# Nanobody variants against a DUF2526 domain-containing protein

Target, a DUF2526 domain-containing protein: MSHLEEVVTRVDAAIKESVIAHMNELLVELSNDPELSREDRYTQQQRLRNTIAHHGRHHQEEVEARREQLTKNGTIL

Starting nanobody, the binder (numbered sequentially, not by an antibody scheme): QVQLQESGGGLVQAGGSLKLSCTASGLTGIPDFMGWFRQIARKKREFVASILVFTNGKNYLDSVKGRFIISRDDAKNTLYLQMNSLKPEDTAVYYCAAFFFGGEGDPYFWDFYWGQGTQVTVSS

Predicted complex (target, then binder):
């Protein structure tokens, strides 16, 4: 089993488990994985990030209003 | 250069409270989420709480739910962690983190930025 296949299996399992702390800790672990290509790391982190976002889901209107407010009020340079 | 600076740590008796702050500067955009992790001795950094910046969604480690409250002041780019009913097992170095996409012009940039950490010590 390739390193990528091992990582995909771990991400699949973490998503199925759906424990927020474990998914966040896996995000950190993937950030530090020296054997993962940048594209593969991005892809797997995106899967975790999207799952984490669904745990904190808000109405779409609230999301758009908050995005506009943050953009208007905070140039984060 | 993205910089995160924590403050508010210290020594407190069990049952007490502390409020941690983390101010972000040098960000090239809005982070996807910000959060707190903690580290005891040589263990891995443990997730404590996060706030999803675009949804205001909040997530907590189960053992701190109901005791810790994460919040963010968008105008000041400052993240807070109100820690109530502190226990000796909460003793750790607390790190502020920001998870960022697209920083520095890199299309595959998903990475964590970390503060230096602030010590929280809870005596029995």
């Amino acid at each position: 089993m390739s390193h990528l296949e091992e990582v995909v299996t771990r991400v699949d399992a973490a998503i199925k488990e759906s424990v927020i702390a474990h998914m966040n800790e896996l995000l950190v672990e993937l950030s530090n994985d020296p054997e993962l290509s940048r594209e593969d790391r991005y892809t797997q982190q995106q899967r975790l990030r999207n799952t984490i976002a669904h745990h904190g889901r808000h109405h779409q209107e609230e999301v758009e209003a908050r995005r506009e407010q943050l953009t208007k009020n905070g140039t984060i340079l | 250069q993205v910089q995160l600076q924590e403050s508010g740590g210290g020594l407190v008796q069990a049952g007490g409270s502390l409020k941690l702050s983390c101010t972000a500067s040098g960000l090239t955009g809005i982070p996807d989420f910000m959060g707190w992790f903690r580290q005891i001795a040589r263990k891995k950094r443990e997730f404590v709480a996060s706030i999803l910046v675009f949804t205001n969604g909040k997530n907590y480690l189960d053992s701190v739910k109901g005791r810790f409250i994460i919040s963010r002041d968008d105008a000041k780019n400052t993240l807070y962690l109100q820690m109530n009913s502190l226990k000796p097992e909460d003793t750790a170095v607390y790190y502020c983190a920001a998870f960022f996409f697209g920083g520095e012009g890199d299309p595959y940039f998903w990475d964590f930025y970390w503060g230096q950490g602030t010590q929280v010590t809870v005596s029995s």

Every structure and outcome here is computed, and none rests on a binding measurement.

1. The first variant is F33W/F112A. In the binder, Phe33 (CDR1) packs against target Leu27, and Phe112 (CDR3) against target Leu27 and Val28. Predicted affinity is much lower, so the starting sequence remains the working design. The variant has no reliable pose. Crowding by tryptophan or the loss of a ring from this hydrophobic patch could each be responsible.

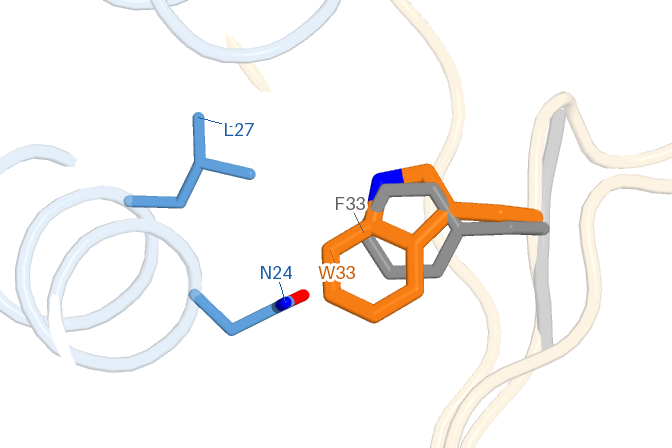
F33W near target Asn24 and Leu27, overlaid on the earlier pose, with the old side chain gray, the new one orange and target residues blue. In every panel, a dashed line is a polar contact in that particular model; some don't hold up in repeat predictions, and the text doesn't count them.

2. In T55L/Y108P, binder Thr55 (CDR2) starts out against target His58 and Val63, with a backbone hydrogen bond to His58, while binder Tyr108 (CDR3) lies on target Glu39 and Tyr42. The pair is predicted to weaken binding greatly and is dropped. No dependable pose emerges, and the two effects cannot be separated.

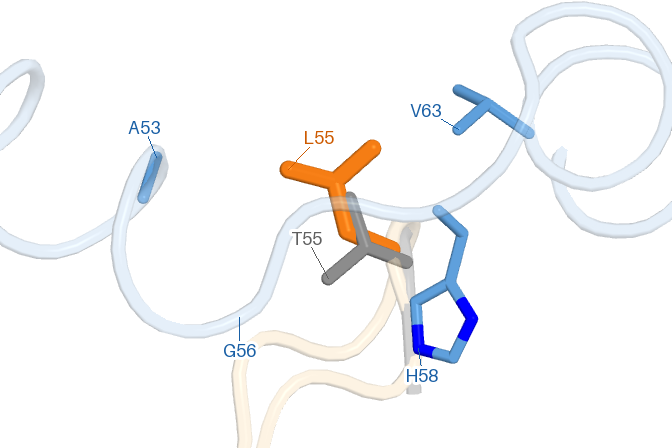
T55L overlaid on the earlier pose, with target Ala53, Gly56, His58 and Val63.

3. N56G/F99S changes binder Asn56 (CDR2), which only grazes target Arg66, and binder Phe99 (CDR3), which packs on target Leu27 and Arg49. Predicted affinity is lower, and the working design stands. The pose is uncertain. Losing the ring is a plausible cause, since serine covers little nonpolar surface, though glycine may also loosen CDR2.

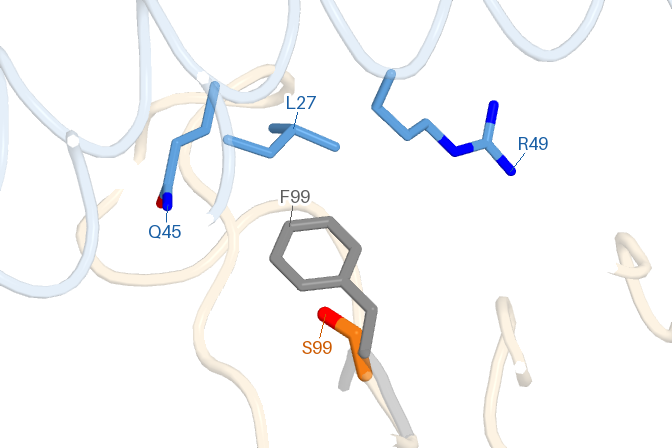
F99S overlaid on the earlier pose, with target Leu27, Gln45 and Arg49.

4. Next comes L52N/D111K. Binder Leu52 (CDR2) brushes target Ile52, and binder Asp111 (CDR3) forms a hydrogen bond with target Ser31 and a salt bridge with target Arg41. The variant is set aside because predicted affinity is far lower. It cannot be placed with confidence. Lysine may repel Arg41, and asparagine may suit its nonpolar neighbor poorly.

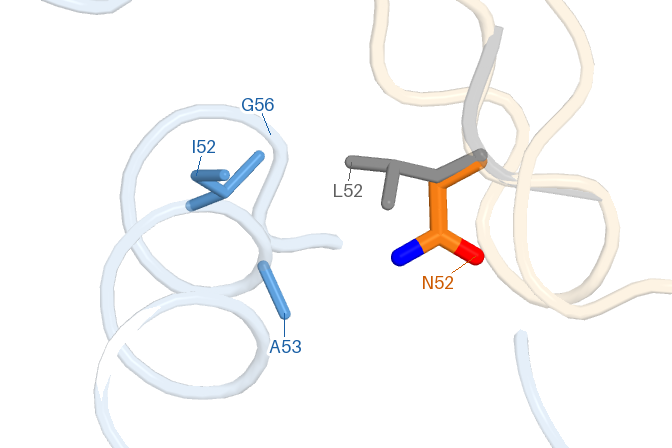
L52N overlaid on the earlier pose, with target Ile52, Ala53 and Gly56.

5. N56Q/F112E revisits binder Asn56, at the edge of target Arg66, and binder Phe112, on target Leu27 and Val28. These substitutions are predicted to weaken binding sharply, and neither is kept. Again the pose is unreliable. Alanine and glutamate at binder position 112 both accompany large losses, which suggests a need for hydrophobic bulk, although neither is tested alone.

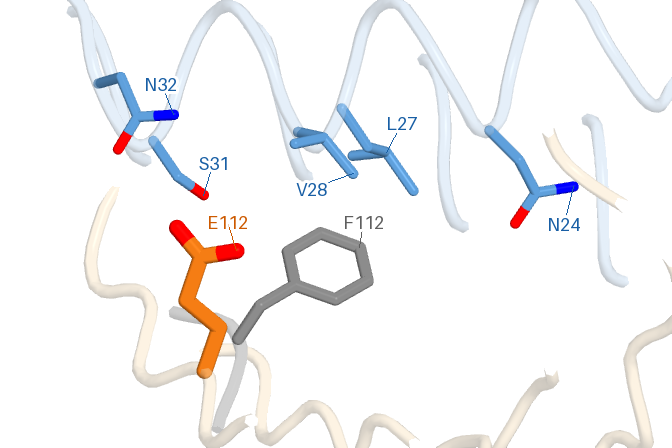
F112E overlaid on the earlier pose, with target Asn24, Leu27, Val28, Ser31 and Asn32.

6. F54D/Y108P replaces binder Phe54 (CDR2), which rests on target Arg67 and Leu70, and binder Tyr108, which rests on target Glu39 and Tyr42. Predicted affinity is higher, and this becomes the working design. Asp54 makes no lasting contact, and Pro108 just reaches target Tyr42. The pose shifts, and target Arg66 loses its hydrogen bond to the binder's Val53 backbone, its salt bridge with binder Asp74 and its unfavorable closeness to binder Arg72. The gain may come from this repositioning. Y108P also appears in variant 2, so its partner evidently matters.

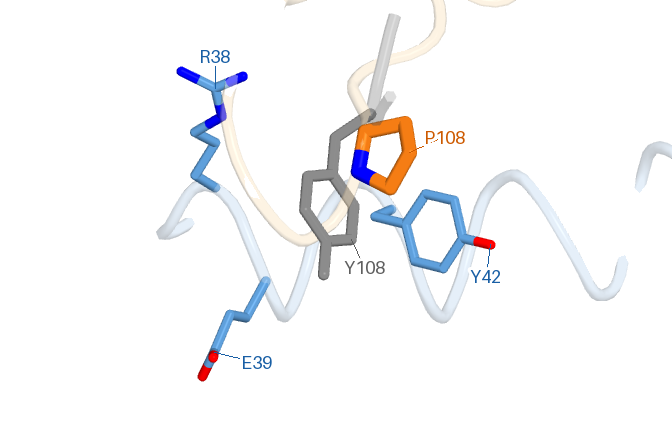
Y108P with target Arg38, Glu39 and Tyr42.

7. K58T/W110L alters binder Lys58 (CDR2), in faint contact with target Gly56, and binder Trp110 (CDR3), packed against target Tyr42, Gln45 and Arg49. The combination is predicted to strengthen binding, and both substitutions carry forward. Thr58 has no persistent contact, while Leu110 makes backbone hydrogen bonds with target Ser31 and Gln45. Removing the large indole may let the loop approach the target differently, though K58T could contribute.

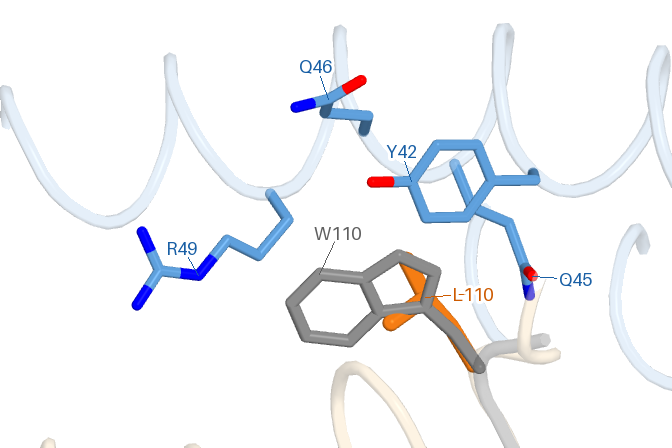
W110L with target Tyr42, Gln45, Gln46 and Arg49.

8. T55I/D111N acts on binder Thr55, now without a stable contact, and binder Asp111, now only skimming target Ser31. Predicted affinity is much lower, leaving the working design unchanged. Ile55 packs on target Arg57, and Asn111 lightly touches target Ser31 and Arg41. Elsewhere, binder Phe99 leaves target Leu27, and binder Leu110 loses its backbone bond to target Ser31. Those losses suggest a disturbed CDR3 that the new packing does not make up for.

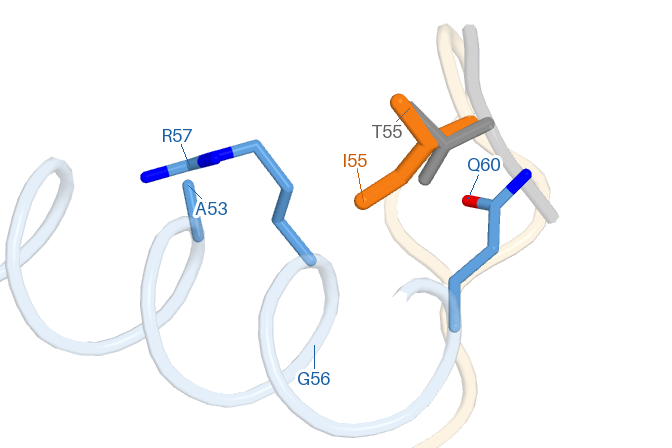
T55I with target Ala53, Gly56, Arg57 and Gln60.

9. Both substitutions in E104D/L110G lie in CDR3. Binder Glu104 has no regular target contact, and binder Leu110 hydrogen-bonds through its backbone to target Ser31 and Gln45. With predicted affinity higher, the variant takes over as the working design. Asp104 also makes no regular contact, and Gly110 retains only the bond to target Gln45. The contacts do not explain the gain, though glycine might ease the loop's backbone into place.

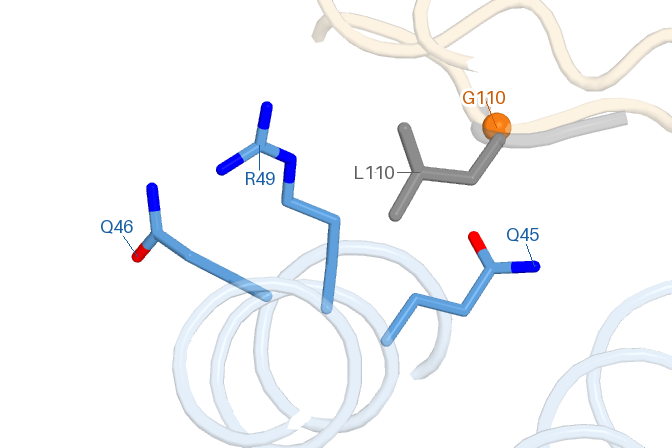
L110G with target Gln45, Gln46 and Arg49.

10. L52I/G110L changes binder Leu52, now packed on target Ala53, and binder Gly110, whose backbone bonds to target Gln45. It is predicted to weaken binding substantially and is discarded. Ile52 keeps the Ala53 contact. Leu110 packs on target Tyr42 and Gln45 but lacks the backbone bond, a possible cause of the loss. Leucine does make that bond in variant 7, so its behavior seems to depend on the rest of the sequence.

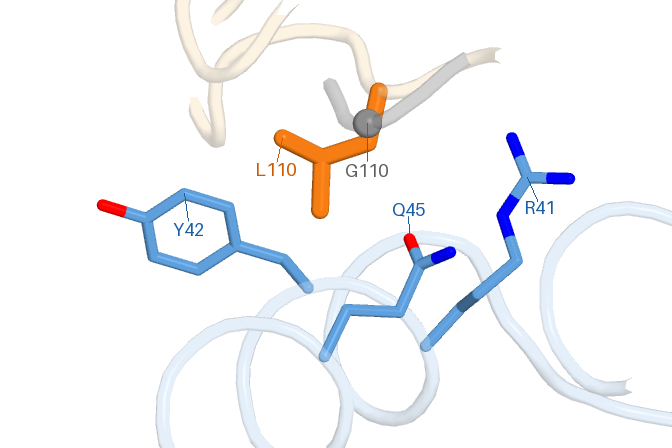
G110L with target Arg41, Tyr42 and Gln45.

11. In P107R/F109S, both in CDR3, binder Pro107 starts against target Arg38 and Glu39, with a backbone hydrogen bond to Arg38. Binder Phe109 grazes target Arg38 and Tyr42. Predicted affinity is about the same, and the working design is retained. Arg107 packs on target Arg38, bringing like charges together, while Ser109 brushes target Arg41, Tyr42 and Gln45. This end of the loop appears forgiving, unless the two effects cancel.

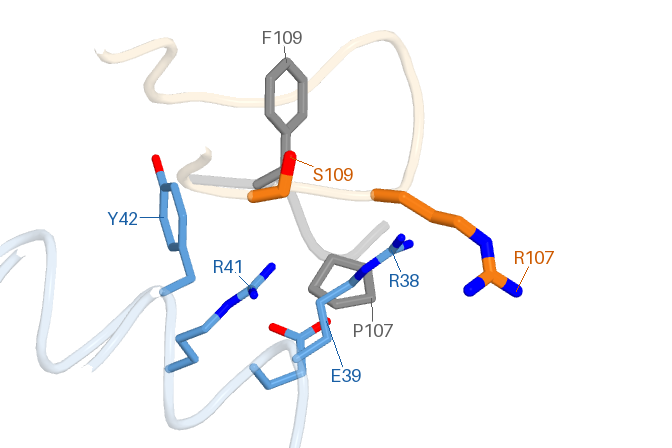
P107R and F109S with target Arg38, Glu39, Arg41 and Tyr42.

12. F109S/G110L removes binder Phe109, lightly touching target Arg38 and Tyr42, along with binder Gly110, bonded to target Gln45. Predicted affinity is far lower, so neither substitution is adopted. Ser109 skims target Arg38 and Arg41, and Leu110 again trades the backbone bond for packing on target Tyr42 and Gln45. Suspicion falls on G110L, which this variant shares with variant 10.

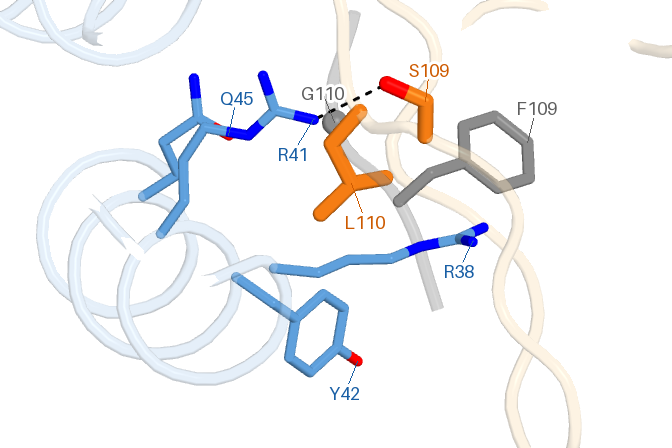
G110L and F109S with target Arg38, Arg41, Tyr42 and Gln45.

13. L52I/F109S combines substitutions at binder Leu52, on target Ala53, and binder Phe109, beside target Arg38 and Tyr42. Predicted binding is essentially unchanged, and the working design stays. Ile52 lightly touches target Ile52, Ala53 and Gly56, as Ser109 does target Arg38, Tyr42 and Gln45. Because these two are tolerated together, G110L is the likely source of the losses in variants 10 and 12.

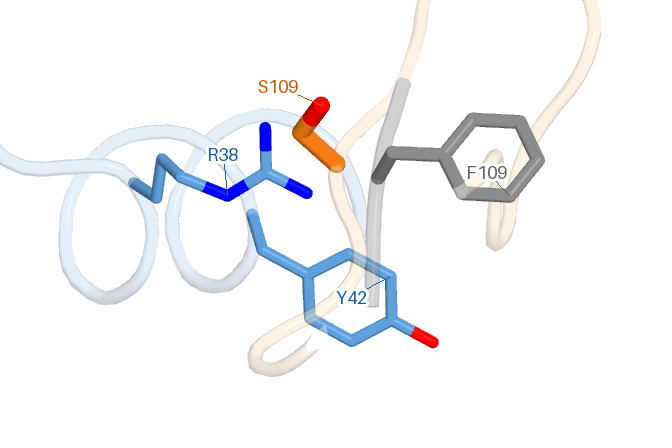
F109S with target Arg38 and Tyr42.

14. F33W/P107R replaces binder Phe33, packed on target Leu27, and binder Pro107, in contact with target Arg38 and Glu39. The variant is predicted to weaken binding markedly and is not kept. Trp33 only grazes target Asn24 and Leu27, and Arg107 has no consistent contact. Binder Phe37 gains packing on target Glu25, but binder Phe99 loses target Leu27. Since P107R is tolerated in variant 11, the likelier cause is tryptophan disrupting the fit around Leu27.

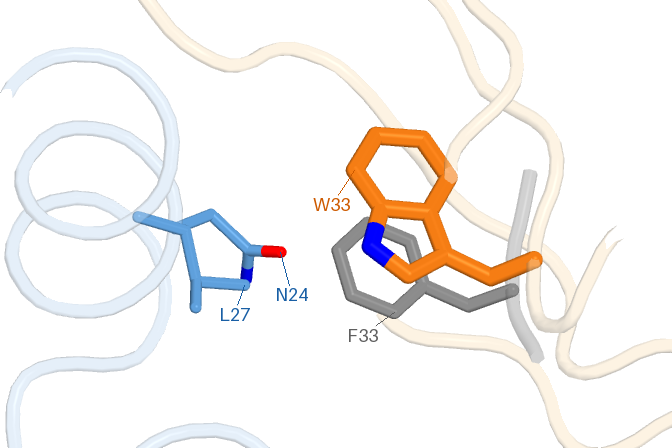
F33W with target Asn24 and Leu27.

15. F33S/L52K puts polar side chains in place of binder Phe33, on target Leu27, and binder Leu52, on target Ala53. Predicted affinity is much lower, and the working design holds. No trustworthy pose is found. Serine may leave Leu27 poorly covered, and lysine adds positive charge near target Arg49 and Arg57, so either could be at fault.

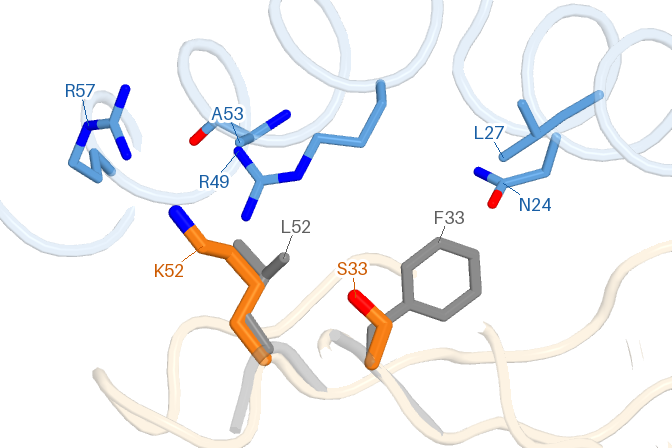
L52K and F33S overlaid on the earlier pose, with target Asn24, Leu27, Arg49, Ala53 and Arg57.

16. L52H/P108S changes binder Leu52, on target Ala53, and binder Pro108, now packed on target Tyr42. Predicted affinity stays roughly level, and the variant is not adopted. His52 packs on target Ile52, while Ser108 makes no steady contact. Binder Pro107 loses its packing on target Arg38 and Glu39, but binder Phe109 gains packing on target Tyr42 and a backbone bond to target Arg41. These exchanges may roughly balance.

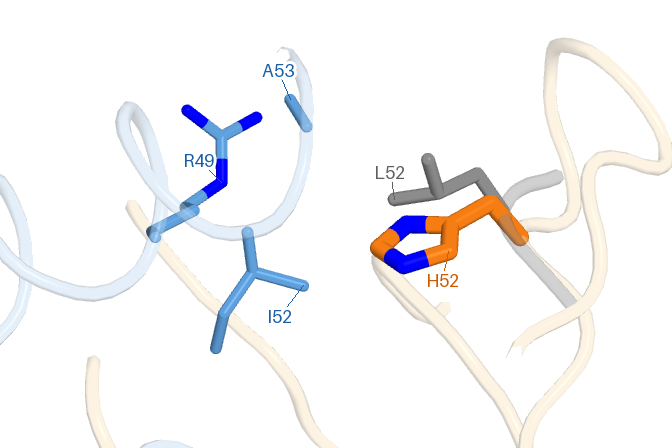
L52H with target Arg49, Ile52 and Ala53.

The best design overall is variant 9, which differs from the start by F54D/K58T/E104D/Y108P/W110G. Its predicted affinity is far higher than the start's, and its interface is modelled with confidence.

Final sequence: QVQLQESGGGLVQAGGSLKLSCTASGLTGIPDFMGWFRQIARKKREFVASILVDTNGTNYLDSVKGRFIISRDDAKNTLYLQMNSLKPEDTAVYYCAAFFFGGDGDPPFGDFYWGQGTQVTVSS

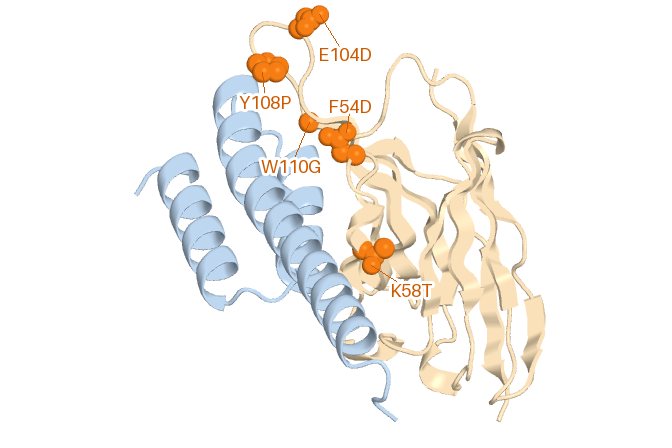
The final complex, with the target pale blue, the binder pale orange and side chains that differ from the start as orange spheres.

Against this helical target, the predictions favor aromatic cover for target Leu27 and Val28, supplied by binder Phe33, Phe37, Phe99, Phe112 and Trp114. Phenylalanine looks preferable at 33, 99 and 112, although each was changed only alongside another substitution. Other binder contacts were never varied, so their importance is inferred from the structure: Phe47 on target Ile20, Ala21, Asn24 and Glu25; Phe101 on target Tyr42, Gln45 and Gln46; Asn59 hydrogen-bonded to target His55; and Asp32 in a salt bridge with target Arg49.

In CDR3, the predictions favor glycine at binder position 110, with its backbone bonded to target Gln45. Binder prolines 107 and 108 lie against target Arg38, Glu39 and Tyr42, but positions 107 to 109 accept some change. Binder position 52, near target Ile52 and Ala53, accepts leucine, isoleucine or histidine.

The clearest things to avoid are leucine at 110 in the final loop and tryptophan at 33. Small or charged replacements for the rings around target Leu27, asparagine or lysine at 52, larger hydrophobes at 55 and loss of the acid at 111 also accompany lower predicted affinity, though none is isolated as the cause.